# Substitutions in an antibody Fv directed at a DUF4397 domain-containing protein

The site on this bacterial DUF4397 domain-containing protein poses a problem of mixed chemistry: an aspartate-rich loop adjoins strands bearing both charged and nonpolar side chains. A binder must compensate the charges it removes from water while fitting the surface between them.

Target sequence: MTITQIKVTKADNELFLIASTARGSSELLHYKSGGNKPVDVTIYPSVILAPGTYSLTMVGVNWGGPSAYEVIVTEDDTDTPYSGGSSSGSVGVDWTQTISINI

Starting Fv: VH: QVQLVQSGAEVKKPGASVKVSCKASGYTSTNEWIHWVRQAPGQGLEWMGTINLNSGKTNYAQKFQGRVSMTRDTSTSTVYMELSSLRYEDTAVYYCARRLPILFGGRIIGESSALGYWGQGTLVTVSS VL: QSVLTQPASVSGSPGQSITISCTGTSSNDGGIYLVSWYQQHPGKAPKLMIYEVSKRASGVSSRFSGSKSGNTASLTISGLQAEDEADYYCFSFTRNGKRVFGGGTKLTVL

This is the structural model for those sequences.
Amino acid sequence: MTITQIKVTKADNELFLIASTARGSSELLHYKSGGNKPVDVTIYPSVILAPGTYSLTMVGVNWGGPSAYEVIVTEDDTDTPYSGGSSSGSVGVDWTQTISINI
Amino acid sequence: QVQLVQSGAEVKKPGASVKVSCKASGYTSTNEWIHWVRQAPGQGLEWMGTINLNSGKTNYAQKFQGRVSMTRDTSTSTVYMELSSLRYEDTAVYYCARRLPILFGGRIIGESSALGYWGQGTLVTVSS
Amino acid sequence: QSVLTQPASVSGSPGQSITISCTGTSSNDGGIYLVSWYQQHPGKAPKLMIYEVSKRASGVSSRFSGSKSGNTASLTISGLQAEDEADYYCFSFTRNGKRVFGGGTKLTVL
């Protein structure tokens, strides 16, 4: 029933998390990292968003070379990892993922 | 304070069923998941499944699918785990556990994947 | 075979530091996420020590710390004391959402 947290564990290099409804979008996170540094960012959406159903969009942005993204969404009792990236790549967006979430 | 209190030890014969209860108290959440974990003598911990105390929704480990049934009674804040077609290897201590709540300003805003509170355990012995 | 591999035993002397590893496999179901660690003394229920890789549970000594690198999580106990002698379990979910305990590690102090 309820998303309780969104945890980012990889963001090589850049990650956007955007929550959207028919009325518009809210930026939940914009995070940048240079690579091999550990990433430990947690968002508790109920602190930020009113109850409701949202489209959560994850956008990974590469600065060139290898990329890696990892987002763990906890909904009710279920922890679901979403990951992406490549061993080499161009500058720009190289990962997108959209899921439906409830707050 | 959160407490999980389980029913007493059981002795059962092979082929029978056992039903273990777990009473939750100290909760104010409207969305509570209670997990069941067992431990055979001298062995490690084994996750069996979970039930939502409020909705009755369940999720079972594949190993126990077909033999485990979890139910709840919201009026007493109690969940039950029933294991059927008992075998000798089902002899174990059965624990209920609850995810660790995450608080902000005294309000529960989320829960960790970690099992923060545990019942005292219920020994189930299967012998002829 | 367990998805999460722990050494069967580790030992150390009082005052030393020890590390217990918890390694997932590289298969589709072998990743590890948000690892937690449990201490279990004989005859007792497990006690949560570390959650979300590195966060100490309330009341847990700062001698306990957790970390993760790649598919391996580690629990480190510094300033080892006799009461640290216990079984230790890691717990995680895998890439396909399965919940799993590691096989457990018996820590012997001296």
């Amino acid at each position: 029933m309820t998303i309780t947290q969104i945890k980012v564990t990889k963001a090589d290099n850049e990650l956007f998390l955007i929550a959207s409804t028919a009325r518009g979008s809210s930026e939940l996170l914009h995070y940048k990292s240079g690579g091999n540094k550990p990433v430990d960012v947690t968002i508790y959406p109920s602190v930020i968003l009113a109850p409701g159903t949202y489209s959560l969009t994850m956008v990974g942005v590469n600065w060139g070379g290898p990329s890696a993204y990892e987002v763990i969404v906890t909904e009710d009792d279920t922890d679901t990892p979403y990951s992406g990236g490549s061993s080499s790549g161009s500058v720009g967006v190289d990962w997108t993922q959209t899921i439906s979430i409830n707050i | 304070q959160v407490q999980l209190v389980q029913s007493g030890a059981e002795v059962k014969k092979p082929g029978a069923s056992v039903k273990v209860s777990c009473k939750a108290s100290g909760y104010t959440s409207t969305n509570e998941w209670i997990h069941w974990v067992r431990q055979a003598p001298g062995q490690g911990l084994e996750w069996m499944g979970t039930i939502n105390l409020n909705s009755g929704k369940t999720n079972y480990a594949q190993k126990f699918q077909g033999r485990v049934s979890m139910t709840r009674d919201t009026s007493t804040s109690t969940v039950y785990m029933e294991l059927s077609s008992l075998r000798y290897e089902d002899t174990a201590v059965y624990y209920c556990a609850r995810r660790l709540p995450i608080l902000f300003g005294g309000r529960i805003i989320g829960e960790s994947s970690a099992l923060g509170y545990w019942g005292q355990g219920t020994l189930v012995t299967v012998s002829s | 075979q367990s998805v999460l591999t722990q050494p069967a035993s580790v030992s150390g002397s009082p005052g030393q530091s020890i590390t217990i590893s918890c390694t997932g496999t590289s298969s589709n179901d072998g990743g590890i996420y948000l690892v937690s660690w449990y201490q279990q003394h004989p005859g007792k229920a497990p006690k949560l020590m570390i959650y979300e890789v590195s966060k100490r549970a309330s009341g847990v000594s700062s001698r306990f710390s957790g970390s993760k690198s790649g598919n391996t999580a580690s629990l480190t106990i510094s300033g080892l004391q006799a009461e640290d002698e216990a079984d230790y379990y890691c717990f995680s979910f895998t890439r396909n959402g399965k919940r799993v305990f590691g096989g457990g590690t018996k820590l012997t102090v001296l």

All structures are computed, and every effect comes from comparing modelled interfaces rather than from measurement. Numbering is sequential along each chain, and residues without a VH or VL prefix belong to the target. Each step modifies the template, meaning the best design so far.

## VL tyrosine 33 to glutamine and VL phenylalanine 93 to isoleucine

Comparing this double substitution with the template gives a large predicted advantage to the template. VL Tyr33 in CDR-L1 lies against target Glu70, Ile72 and Pro81, and VL Phe93 in CDR-L3 against Ile72 and Asp79. The variant cannot be placed reliably. Losing both rings plausibly uncovers the patch around Ile72, although their contributions cannot be separated.

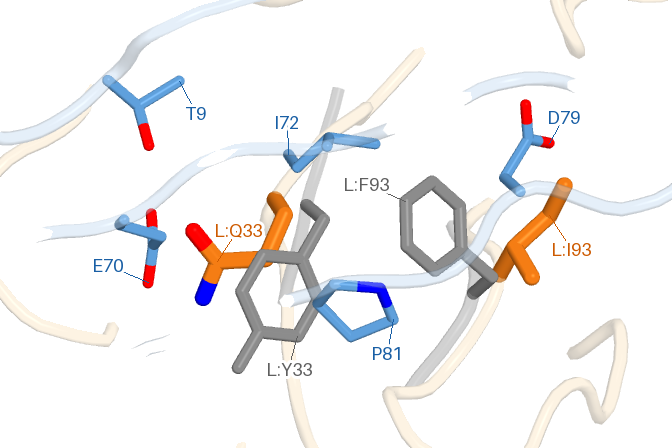
VL tyrosine 33 to glutamine and VL phenylalanine 93 to isoleucine are overlaid on the earlier pose near Glu70, Ile72, Asp79 and Pro81, with old side chains gray, new ones orange and target residues blue. The close-ups each come from a single predicted structure, whose polar contacts are dashed; only those that persist from model to model count as bonds in the text.

## VH isoleucine 109 to alanine and VL serine 54 to threonine

The variant carrying both substitutions shows essentially no change in predicted affinity. VH Ile109 in CDR-H3 packs against target Tyr44 and Val47 and makes a backbone hydrogen bond to Ser46; alanine retains only Tyr44. VL Ser54 in CDR-L2 grazes Asp40, while threonine has no persistent contact. A new backbone hydrogen bond from VH Glu111 to Gln5 and a salt bridge from VL Lys55 to Asp40 may offset the losses. The template is retained.

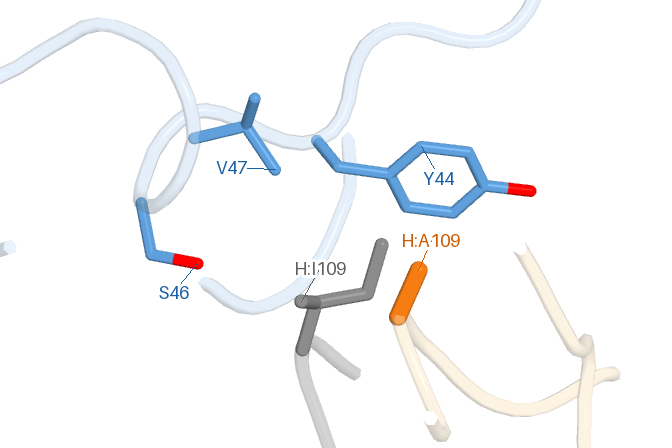
VH isoleucine 109 to alanine is shown beside target Tyr44, Ser46 and Val47.

## VL leucine 34 to glycine

The effect of this substitution is to reduce predicted binding. VL Leu34 in CDR-L1 rests on target Lys7 and Ile72, and the glycine variant has no dependable pose. Leucine suits both the isoleucine and the aliphatic stem of the lysine, so removing its side chain probably leaves a gap.

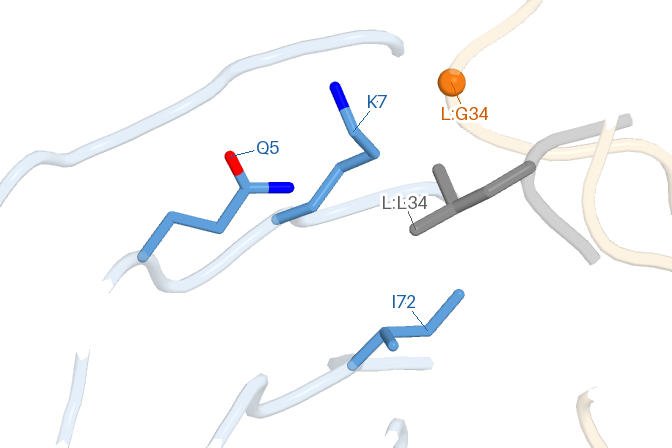
VL leucine 34 to glycine is shown with target Gln5, Lys7 and Ile72.

## VH glycine 110 to serine and VL leucine 34 to tyrosine

With these substitutions, the modelled hold on the target is weaker. VH Gly110 in CDR-H3 only brushes target Thr4, whereas VL Leu34 covers Lys7 and Ile72. The variant's position is uncertain. A tyrosine ring may fit poorly in the leucine's space, but the serine could also contribute.

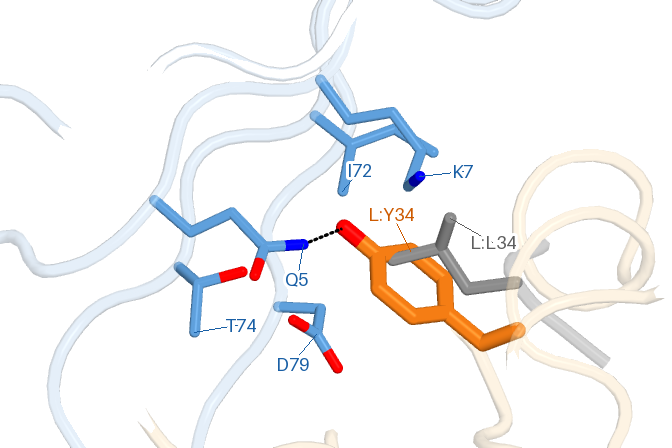
VL leucine 34 to tyrosine is shown among target Gln5, Lys7, Ile72, Thr74 and Asp79.

## VH glutamate 111 to aspartate and VH serine 113 to tyrosine

Here two CDR-H3 positions are examined together, and predicted binding is greatly diminished. VH Glu111 lightly contacts target Thr4, Gln5 and Thr74, and VH Ser113 just reaches Asp79. No credible complex emerges. Such marginal contacts do not explain the loss, although crowding by tyrosine or an altered loop shape is possible.

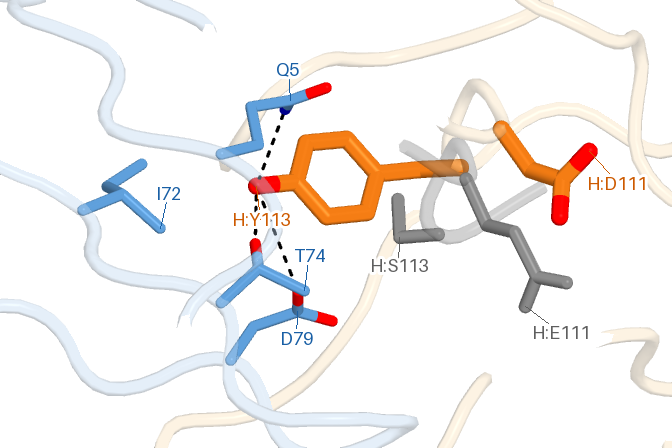
VH glutamate 111 to aspartate and VH serine 113 to tyrosine are shown near target Gln5, Ile72, Thr74 and Asp79.

## VL glutamate 52 to glutamine

Set against this variant, the template has the predicted advantage. VL Glu52 in CDR-L2 hydrogen-bonds to target Gln5 and forms a salt bridge with Lys7; with glutamine, the pose is unresolved. Because glutamine preserves size and hydrogen-bonding capacity, the negative charge opposite Lys7 is probably what matters.

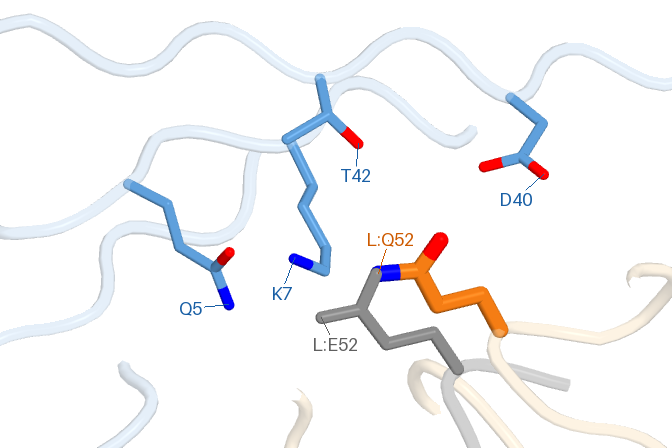
VL glutamate 52 to glutamine is shown with target Gln5, Lys7, Asp40 and Thr42.

## VH tryptophan 33 to tyrosine

Evaluated against the target, this variant gains predicted affinity. VH Trp33 in CDR-H1 lies against target Asp76 and Asp77. Tyrosine keeps that packing and adds a hydrogen bond to Asp76, although VH Arg99 loses its bond to the Asp76 backbone. A ring bearing a hydroxyl donor appears well matched to this acidic loop. The variant becomes the template.

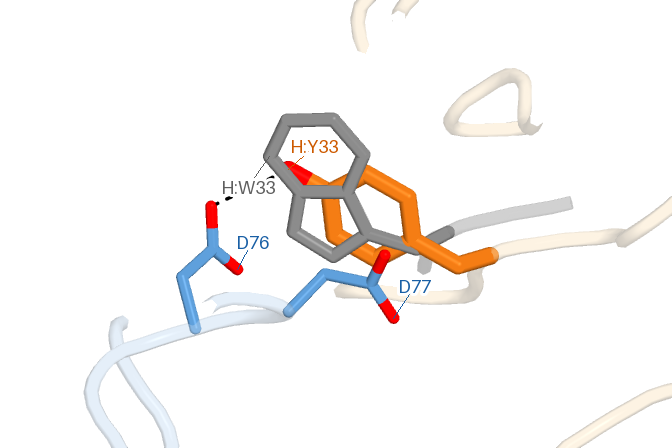
VH tryptophan 33 to tyrosine is shown against target Asp76 and Asp77.

## VH arginine 99 to proline

This substitution sharply reduces computed binding. VH Arg99 in CDR-H3 forms salt bridges with target Asp77 and Asp79 and hydrogen-bonds to the Asp77 backbone. The proline variant adopts no convincing pose. Proline supplies neither charge nor donors and restricts the backbone, so both lost pairing and loop distortion may be involved.

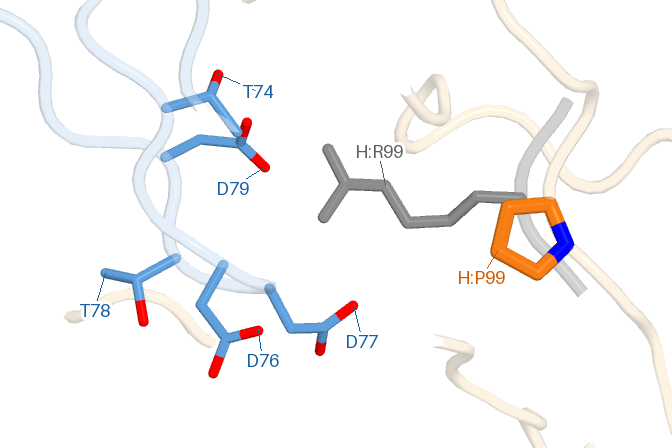
VH arginine 99 to proline is overlaid on the earlier pose beside target Asp76, Asp77 and Asp79.

## VH serine 112 to arginine and VL leucine 34 to valine

In this double variant, the predicted hold on the target is much weaker. VH Ser112 in CDR-H3 grazes target Gln5, VL Leu34 packs against Lys7 and Ile72, and the replacements yield no reliable model. Valine may be too short, while arginine brings bulk and positive charge toward the strand carrying Lys7. Either could be responsible.

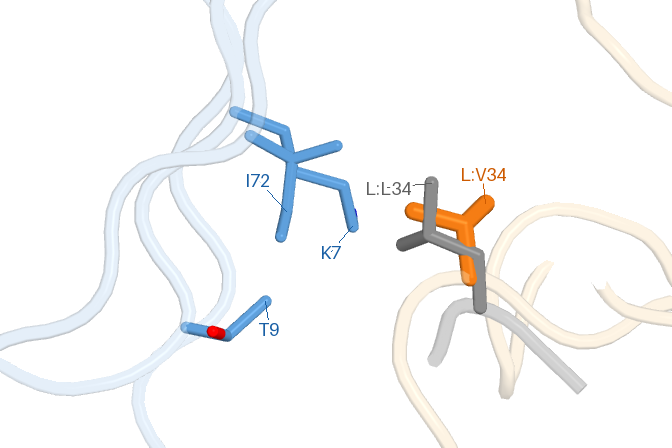
VL leucine 34 to valine is shown with target Lys7, Thr9 and Ile72.

## VH threonine 50 to alanine and VL arginine 95 to serine

When these substitutions are examined together, predicted binding is enhanced. VH position 50 in CDR-H2 only skims target Asp77, before and after. VL Arg95 in CDR-L3 hydrogen-bonds to Ser83, whereas serine merely brushes Pro81. The contacts do not account for the gain. Both substitutions are carried forward.

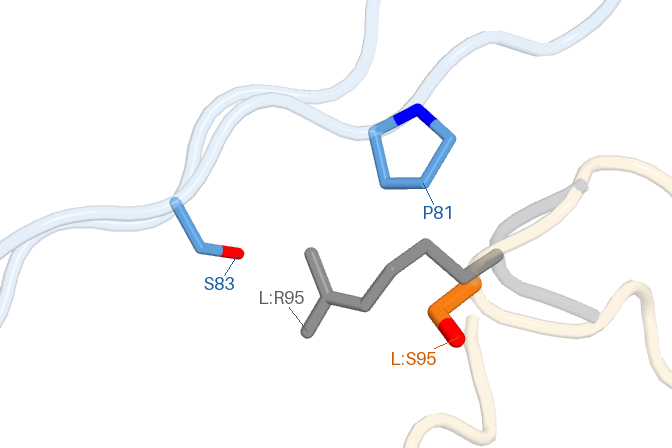
VL arginine 95 to serine is shown near target Pro81 and Ser83.

## VH proline 101 to leucine and VH glycine 110 to serine

Between this CDR-H3 variant and the template, the predicted advantage goes to the variant. VH position 101 has no sustained target contact in either form. VH Gly110 lightly touches target Ile3, Gln5 and Tyr44, whereas serine hydrogen-bonds to Lys7 and Thr42 and packs against Thr42.

The pose shifts, and VH Glu111 gains a backbone hydrogen bond to Lys7. VH Ile102 loses its packing on Tyr44, and VH Ile109 on Tyr44 and Val47. Like charges also approach: VL Glu52 nears Asp40, and framework VL Lys68 nears Lys10. The new polar contacts may outweigh these costs, though removing proline could also reshape the loop. The same serine accompanied a loss when paired with VL Tyr34, so its effect may depend on context. Both substitutions enter the template.

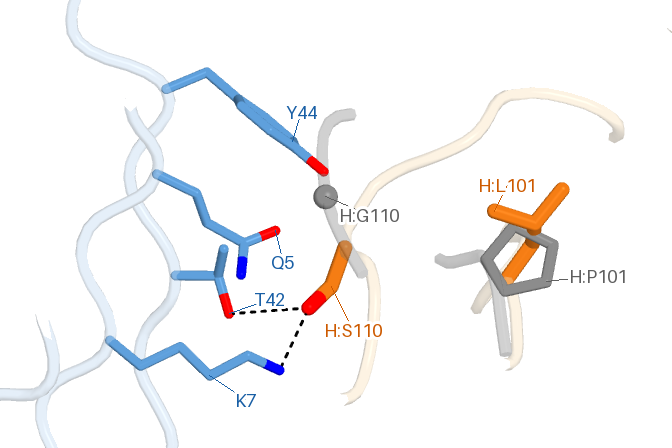
VH proline 101 to leucine and VH glycine 110 to serine are shown near target Gln5, Lys7, Thr42 and Tyr44, with the old binder overlaid on the new pose.

## VH serine 110 to leucine and VH serine 112 to glutamate

This variant shows a large loss in predicted affinity. VH Ser110 hydrogen-bonds to target Lys7 and Thr42, and VH Ser112 just reaches Lys7. No trustworthy pose remains. Leucine lacks the hydroxyl, and both replacements add bulk, which may outweigh any attraction between glutamate and Lys7.

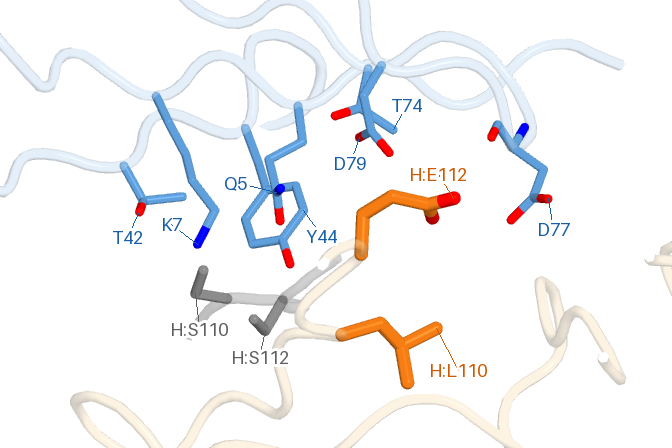
VH serine 110 to leucine and VH serine 112 to glutamate are overlaid on the earlier pose near target Gln5, Lys7, Thr42 and Tyr44.

## VH tyrosine 33 to valine and VH serine 55 to aspartate

Together these substitutions strongly reduce modelled binding. VH Tyr33 covers target Asp76 and Asp77, while VH Ser55 in CDR-H2 has no lasting contact. The variant cannot be positioned with confidence. Valine removes the aromatic surface and aspartate may be repelled by the acidic loop, but neither effect is isolated.

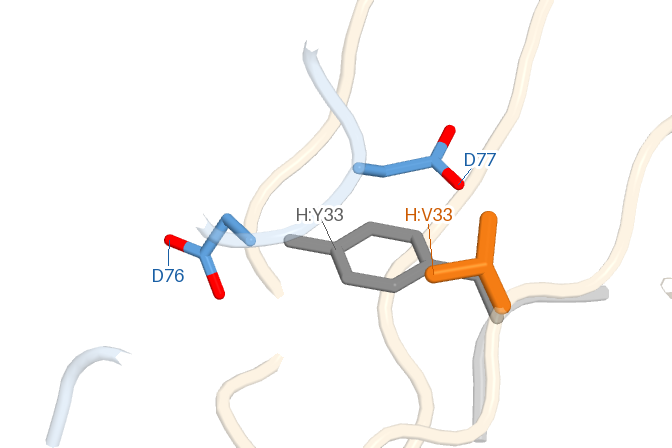
VH tyrosine 33 to valine is overlaid on the earlier pose beside target Asp76 and Asp77.

## VH isoleucine 109 to valine and VL tyrosine 33 to glutamine

With this pair, the Fv is expected to hold the target more weakly. VH position 109 skims target Thr42 and Tyr44 with either side chain. VL Tyr33 packs against Glu70 and Pro81, but glutamine keeps only Pro81. The pose moves: VH Ser113 gains packing and hydrogen bonds with Asp79, the like-charge approaches to Asp40 and Lys10 disappear, and VH Arg99 loses its bond to the Asp77 backbone. Both variants containing VL Gln33 fare worse, suggesting that the ring matters, although neither tests it alone.

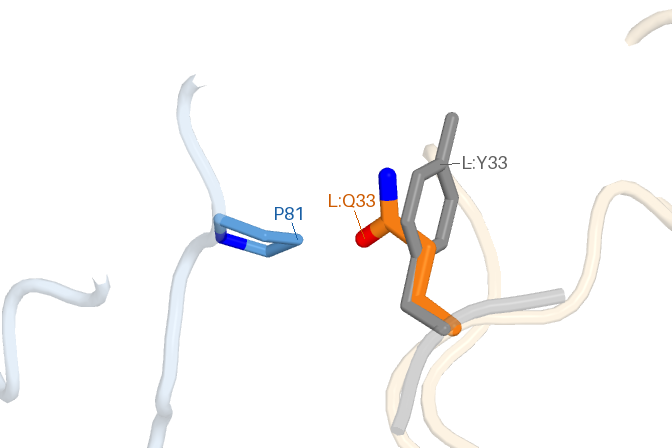
VL tyrosine 33 to glutamine is shown beside target Pro81, with the old binder overlaid on the new pose.

## VH threonine 30 to proline and VH serine 55 to arginine

Here CDR-H1 and CDR-H2 change together, and predicted binding is enhanced. VH Thr30 grazes target Met1 and Ile3, and proline only Ile3. Unlike serine, VH Arg55 reaches the target, forming a salt bridge with Asp76 and a hydrogen bond to the Met1 backbone. VH Asn31 also gains packing against Asp76. The added charge pairing is a plausible cause, though proline may help shape its loop. Both substitutions are kept.

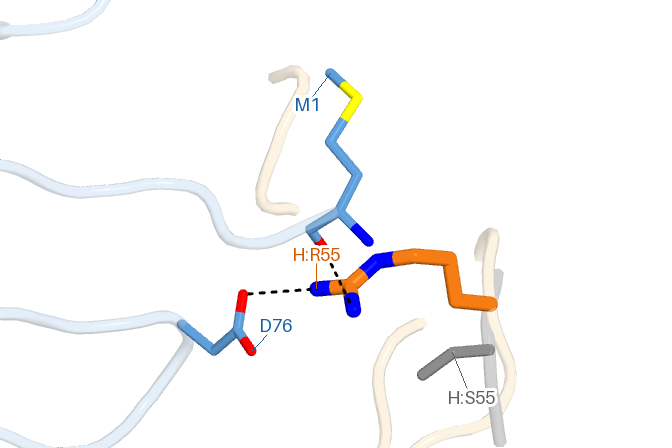
VH serine 55 to arginine is shown with target Met1 and Asp76.

## The final design and the requirements of the site

This last variant is the best overall, with a confidently modelled interface and much better predicted binding than the starting Fv. It carries VH Pro30, Tyr33, Ala50, Arg55, Leu101 and Ser110, together with VL Ser95.

Final Fv: VH: QVQLVQSGAEVKKPGASVKVSCKASGYTSPNEYIHWVRQAPGQGLEWMGAINLNRGKTNYAQKFQGRVSMTRDTSTSTVYMELSSLRYEDTAVYYCARRLLILFGGRIISESSALGYWGQGTLVTVSS VL: QSVLTQPASVSGSPGQSITISCTGTSSNDGGIYLVSWYQQHPGKAPKLMIYEVSKRASGVSSRFSGSKSGNTASLTISGLQAEDEADYYCFSFTSNGKRVFGGGTKLTVL

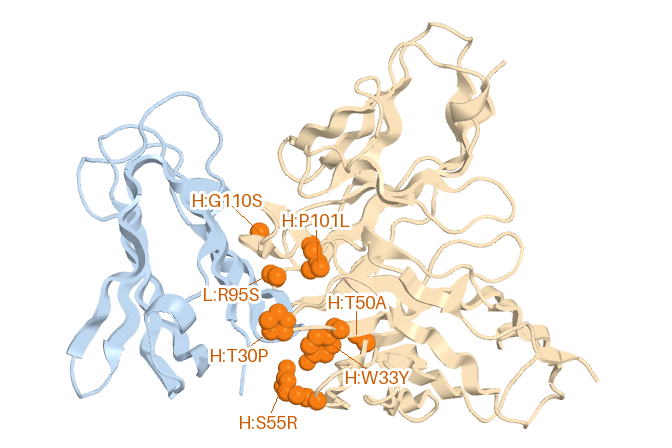
The final complex is shown with the target pale blue, the binder pale orange and side chains that differ from the start as orange spheres.

At the target's acidic loop, the predictions favor cations and hydrogen-bond donors. VH Arg55 and VH Lys57 pair with Asp76, while VH Arg99 and VL Arg99 pair with Asp77 and Asp79. VH Asn31 and VH His35 add hydrogen bonds, and VH position 33 is best served by tyrosine among the residues tried.

On the strands, they favor VL Tyr33, VL Leu34 and VL Phe93 over target Glu70, Ile72 and Pro81. Target Lys7 suits an acid at VL position 52 and, apparently, a small hydroxyl side chain at VH position 110. The VH Glu111 backbone and the salt bridge from VL Lys55 to Asp40 complete this region, while packing by VH Ile109 seems dispensable.

The predictions disfavor removing the charge of VH Arg99 or VL Glu52, or the side chain of VL Leu34. Less certainly, because those substitutions come in pairs, they also argue against losing the interface's aromatic rings, placing an acid at VH position 55, or adding bulky side chains at VH positions 110, 112 and 113.